An arginine on a β-strand, its long, positively charged side chain neighboured by an isoleucine and several loops, is the landmark of this site on mitochondrial inner membrane protease subunit 2 from Wallemia ichthyophaga. The binder was a 112-residue nanobody, numbered here sequentially along the chain rather than by an antibody scheme. All structures and binding effects described were computed, and none was measured.

The target sequence: MKQSVKPLRFLGLLSVSYYFVHNCYSLVSIKGRSMQPSLNPDTNKLSSDILILNKWLPFSHFKHGDIIALRPPDNPNKLAIKRIIGLYGDTINDSYVDRGHCYVQGDETFHSIDSRQYGQISLGTIIGKGIAIVYPFDRLQWLH

The starting nanobody: EVQLVESGGGLVQAGGSLRLSCVASGIDFSNYNMAWYRQPPGNERDWVATIYDDITVYADSVKGRFTVSRDNAKNTLYLQMNSLEPEDTATYYCWDYARHIWGQGTLVTVSS

In the starting model, that arginine, Arg83, was contacted by the binder's Tyr52 in CDR2 and Tyr97 in CDR3. CDR2 also covered the target's Ile85, Asp90 and Ile92, while CDR3 reached its Gly65, Pro37, Leu143 and His144. From CDR1, Asn33 hydrogen-bonded to the target's Asp107. Each step mutated the baseline, the best design up to that point, and was judged against it.

Carrying Y97F, the binder was predicted to attach less firmly. Its Tyr97 had rested against the target's Gly65 and Arg83, but with phenylalanine the complex could not be placed reliably. Only the hydroxyl was removed, and since it had shown no hydrogen bond, the contacts did not explain the loss.

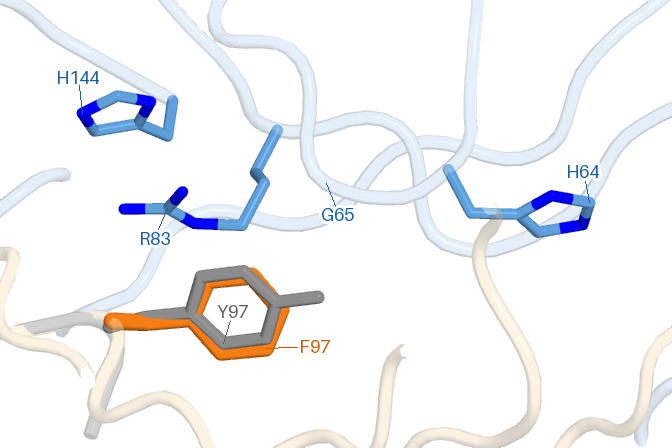
Y97F beside the target's Gly65 and Arg83, with the old side chain in gray, the new one in orange and target residues in blue. Throughout, dashed lines are the polar contacts of just the one model drawn; only those that persist from model to model count as bonds in the text.

Y97L against the baseline came out weaker in the prediction, again without a dependable binding arrangement. Leucine is hydrophobic but shorter and branched. It may have been a poor substitute for a flat ring, which can lie close to a glycine backbone and along an arginine side chain.

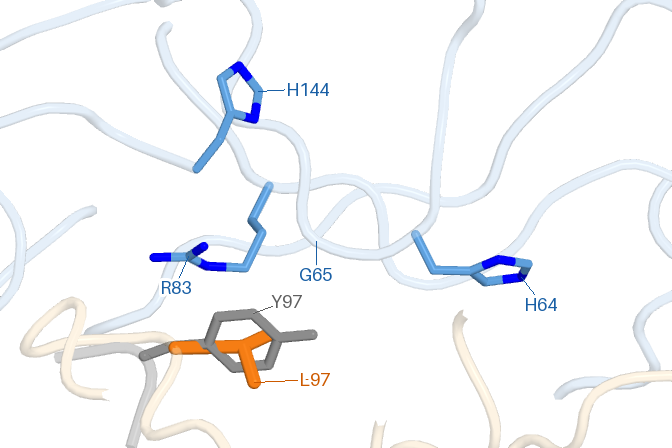
Y97L with the target's His64, Gly65, Arg83 and His144.

The binder bearing W95S and Y97Q was expected to stick worse than the baseline. Two CDR3 aromatics became polar residues: Trp95, which had lain against the target's His144, and Tyr97. No trustworthy model of the complex emerged. Lost packing surface was a plausible cause, though it could not be apportioned between the mutations.

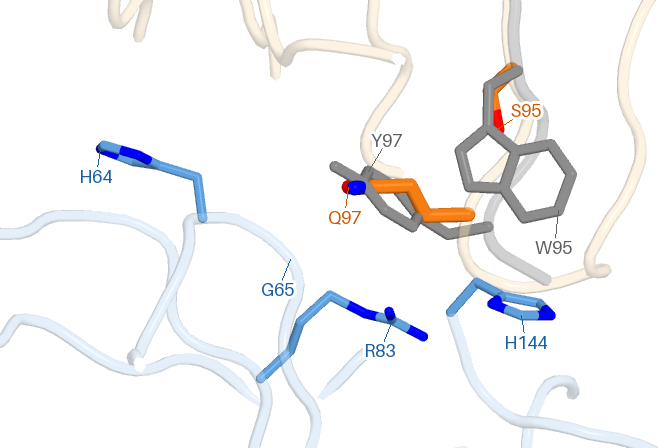
Y97Q and W95S near the target's Gly65, Arg83 and His144.

With V57L and Y97W, the binder was predicted to hold far less firmly. Both enlarged a side chain already in contact, Val57 of CDR2 against the target's Asp90 and Ile92, and Tyr97 against its Gly65 and Arg83. Crowding at either place was conceivable, but the binding position was too uncertain to show it.

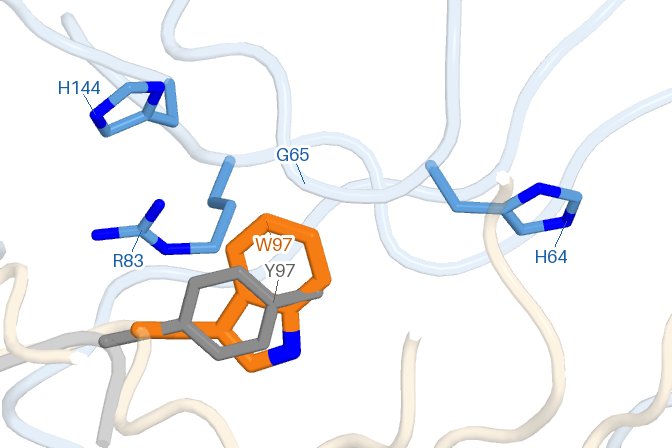
Y97W shown with the target's His64, Gly65, Arg83 and His144.

A98D with H100Q, both in CDR3, was computed to be about equivalent to the baseline. The binder's Asp98 kept alanine's contact with the target's Pro37 and added a backbone hydrogen bond to Ser38, but brought its negative charge close to Asp107. Gln100 exchanged histidine's packing on the target's Leu143 for a hydrogen bond to Gln141.

Elsewhere, the binder's Asp53 bonded to the target's Gln105, and the Tyr97 backbone to Ser38 and Arg83. The binder's Tyr32 lost Pro37, however, and its Tyr37 lost the bond to His144. These losses and the charge repulsion may have cancelled the gains, and neither mutation was kept.

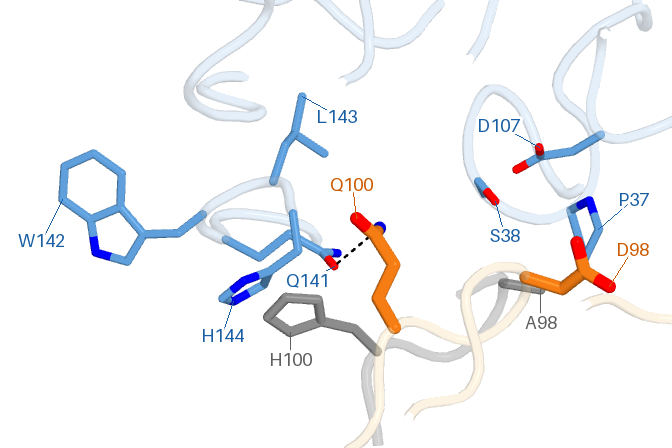
H100Q and A98D among the target's Pro37, Ser38, Asp107, Gln141 and Leu143.

The binder bearing Y97I was predicted to stick far worse than the baseline. Tyrosine's contacts with the target's Gly65 and Arg83 gave way to an unresolved binding position. Isoleucine lacks the ring and branches close to the backbone, which may have made it particularly awkward. Taken with phenylalanine and leucine, it suggested that hydrophobicity alone was insufficient here.

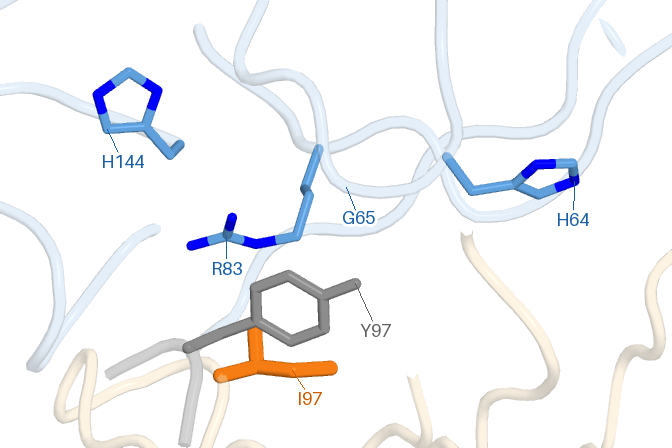
Y97I next to the target's His64, Gly65, Arg83 and His144.

Carrying H100Y, the binder was expected to attach with about equal firmness. Where His100 had touched only the target's Leu143, tyrosine lay against both Leu143 and Gln141 and hydrogen-bonded to the backbone of Ser38. The position evidently had room for a larger ring, but the added contacts brought no clear predicted benefit, and the starting design remained the baseline.

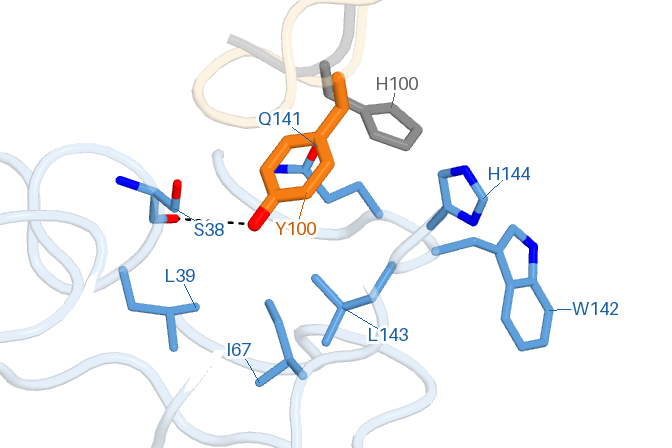
H100Y with the target's Ser38, Gln141, Leu143 and their neighbours.

T56L with H100Q was stronger than the baseline in the prediction. In CDR2, Thr56 had made no consistent contact, and leucine only grazed the target's Thr91. Gln100 retained the packing on the target's Leu143 and added hydrogen bonds to Gln141 and the backbone of His144, while the binder's Tyr37 lost its bond to His144.

Glutamine's flexible amide can both donate and accept hydrogen bonds, which seemed suited to this polar end of the target chain. Still, H100Q had given no net gain alongside A98D, and neither present mutation was tried alone, so the credit stayed with the pair. Both were carried forward.

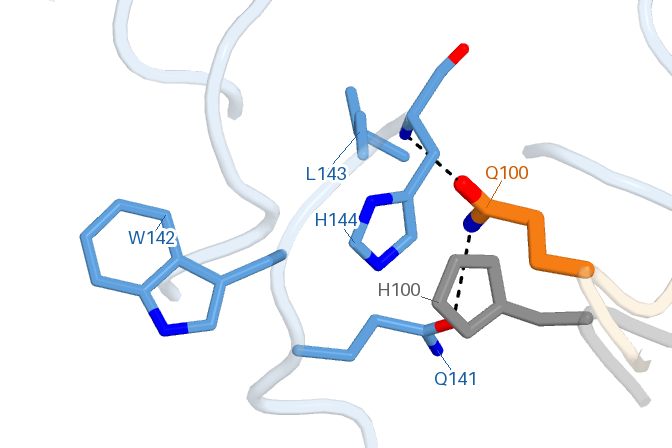
H100Q beside the target's Gln141, Trp142, Leu143 and His144.

The binder bearing Y52F was predicted to stick better than this new baseline. In the baseline model, Tyr52 of CDR2 packed only on the target's Gln105, no longer on Arg83 and Ile85. Phenylalanine touched all three, as well as Gly106 and Asp107. Burying a hydroxyl without a partner is costly, so removing it may have let the ring settle more fully onto this surface. Y52F joined the baseline.

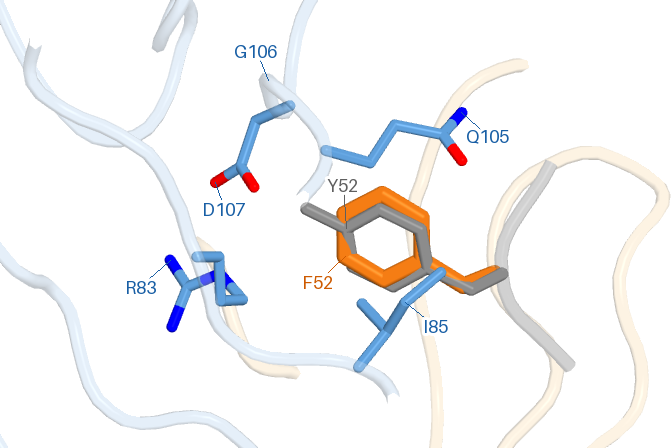
Y52F against the target's Arg83, Ile85, Gln105, Gly106 and Asp107.

With D53T and I55F in CDR2, the binder was computed to attach far less firmly. Asp53 had hydrogen-bonded to the target's Thr109, whereas threonine found no lasting partner. Phe55 kept isoleucine's contacts with the target's Ile85 and Ile92 but lost Tyr103, and the binder's Phe52 came away from Arg83 and Gly106.

New bonds from the backbone of the binder's Tyr97 and Ala98 to the target's Arg83 and Ser38 did not compensate. The missing carboxylate, a bulky ring displacing the loop, or both could have been responsible.

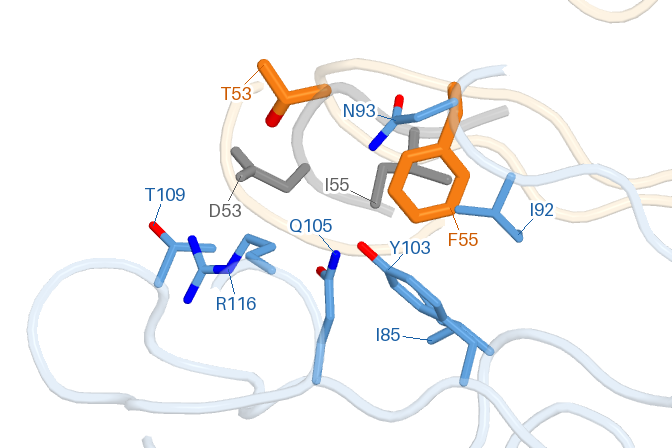
I55F and D53T near the target's Ile85, Ile92, Tyr103 and Thr109.

I55V with V57A, set against the baseline, was predicted to be far stronger. Both shortened a CDR2 side chain. Val55 contacted the target's Arg116, on a helix, in place of Ile85, Ile92 and Tyr103. Ala57 only brushed Ile85, Thr91 and Ile92, where valine had packed on Asp90 and Ile92.

The gains appeared around them. The binder's Leu56 formed a backbone-to-backbone hydrogen bond with the target's Asn93, its framework Trp47 reached Asp90, and its Asn33 bonded to the backbone of Asp107, although Phe52 lost Gly106. My reading was that less bulk let CDR2 approach closely enough to pair with the target's main chain. The two mutations were not separated, and both entered the baseline.

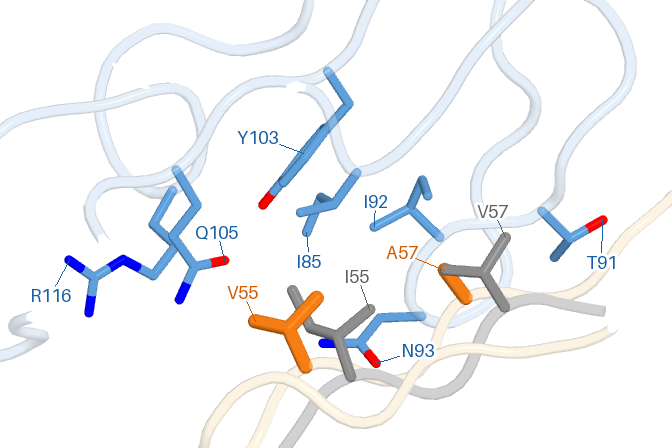
I55V and V57A with the target's Ile85, Thr91, Ile92, Asn93 and Arg116.

The binder bearing A57S and W95G was expected to stick far worse than the baseline. Ala57 had only light contact with the target's Ile85, Thr91 and Ile92, and Trp95 with its His144, yet the mutant had no reliable placement. Serine may have put a hydroxyl in a largely nonpolar spot, or glycine may have loosened the base of CDR3. Such slight contacts could not account for the drop by themselves.

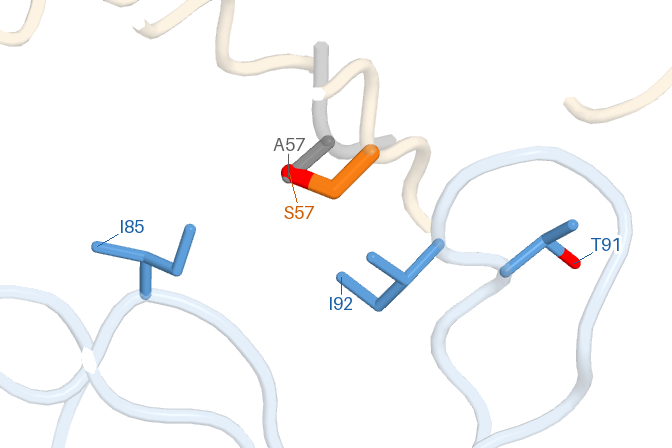
A57S facing the target's Ile85, Thr91 and Ile92.

Carrying F52M and L56I, the binder was predicted to attach about as firmly as before. Met52 kept phenylalanine's contacts with the target's Ile85 and Gln105, lost Arg83 and Asp107, and added a backbone hydrogen bond to Gln105. The binder's Thr50 and Val55 picked up Ile85 and Gln105 respectively, perhaps making up the difference. Ile56 preserved leucine's bonds to the target's Asn93, understandably, since they came from the binder's backbone. The baseline was unchanged.

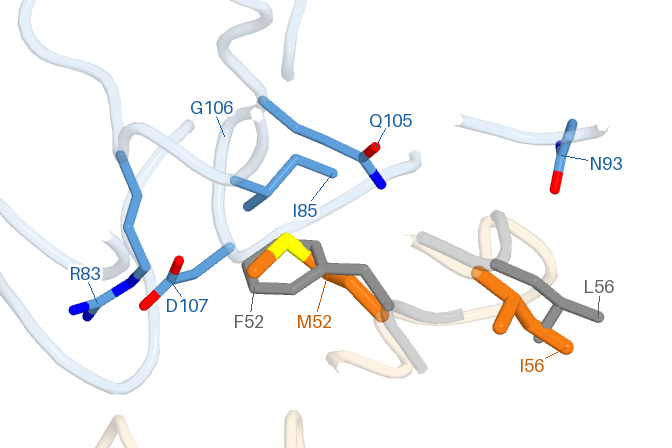
F52M and L56I with the target's Arg83, Ile85, Asn93, Gln105 and Asp107.

D53E with Y58L was weaker than the baseline in the calculation. The binder's Glu53 still touched the target's Thr109 but lost aspartate's hydrogen bond, possibly because the extra methylene carried the carboxylate too far. Leu58 retained tyrosine's main-chain bond to the target's Thr91. The visible loss was thus at position 53, although the missing ring at 58 might also have mattered. The pair was dropped.

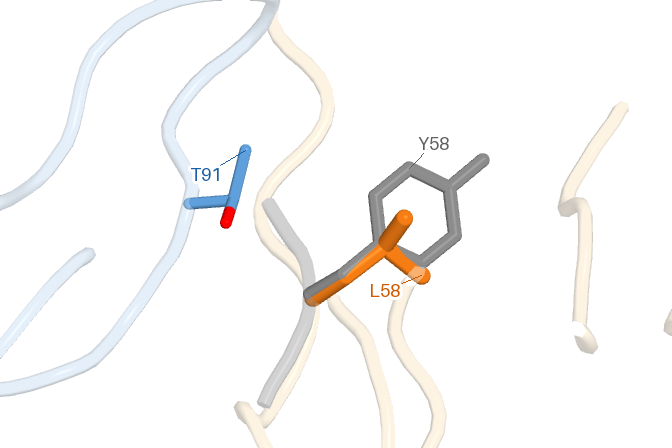
Y58L beside the target's Thr91.

The binder bearing Y97D was predicted to stick far worse than the baseline. Aspartate might seem a natural partner for the target's Arg83, but it only packed there, formed no salt bridge and lost tyrosine's contact with Gly65. The binder's Asn33 lost its bond to the Asp107 backbone, Gln100 its bond to Gln141, and Phe52 its contact with Arg83. New packing by the binder's Tyr32 on Pro37, and by Phe52 on Gly106 and Thr109, did not make up for this. The short, charged side chain apparently unsettled contacts well beyond its own.

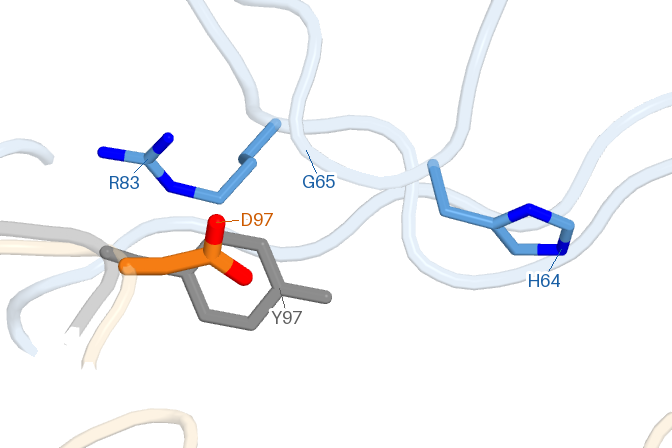
Y97D with the target's His64, Gly65 and Arg83.

The best design overall carried Y52F, I55V, T56L, V57A and H100Q. It was predicted to bind far more strongly than the starting nanobody, with a confidently modelled interface.

Its sequence: EVQLVESGGGLVQAGGSLRLSCVASGIDFSNYNMAWYRQPPGNERDWVATIFDDVLAYADSVKGRFTVSRDNAKNTLYLQMNSLEPEDTATYYCWDYARQIWGQGTLVTVSS

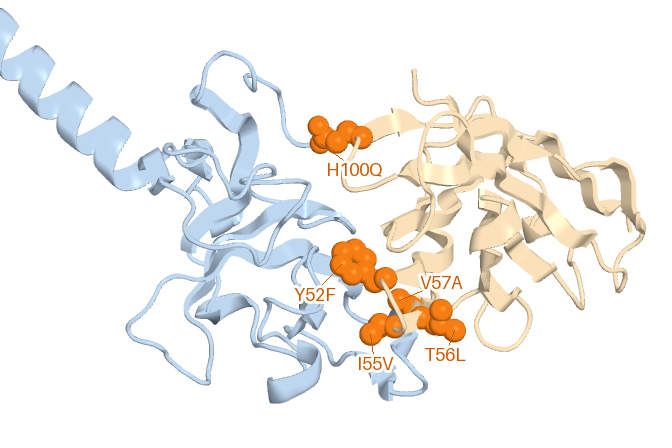
The whole final complex, with the target in pale blue, the binder in pale orange and the side chains that differ from the start as orange spheres.

For this target, the predictions favored two binder rings around its Arg83. One was tyrosine at 97, also lying on Gly65, for which no tested replacement served. The other was phenylalanine at 52, spanning Ile85, Gln105 and Asp107, though methionine was tolerated alongside L56I. They favored small side chains at 55 and 57, valine and alanine together, with the backbone at 56 and 58 bonded to the target's Asn93 and Thr91. Polar contacts completed the modelled interface, from the binder's Asp53 to Thr109, Asn33 to the Asp107 backbone, and Gln100 to Gln141 and the main chain beyond it.

The predictions argued most clearly against replacing Tyr97, even with a charge opposite to the arginine's. From paired mutations, and so less certainly, they also argued against adding bulk at 55 or 57, making 57 polar, altering Asp53 or removing the Trp95 ring.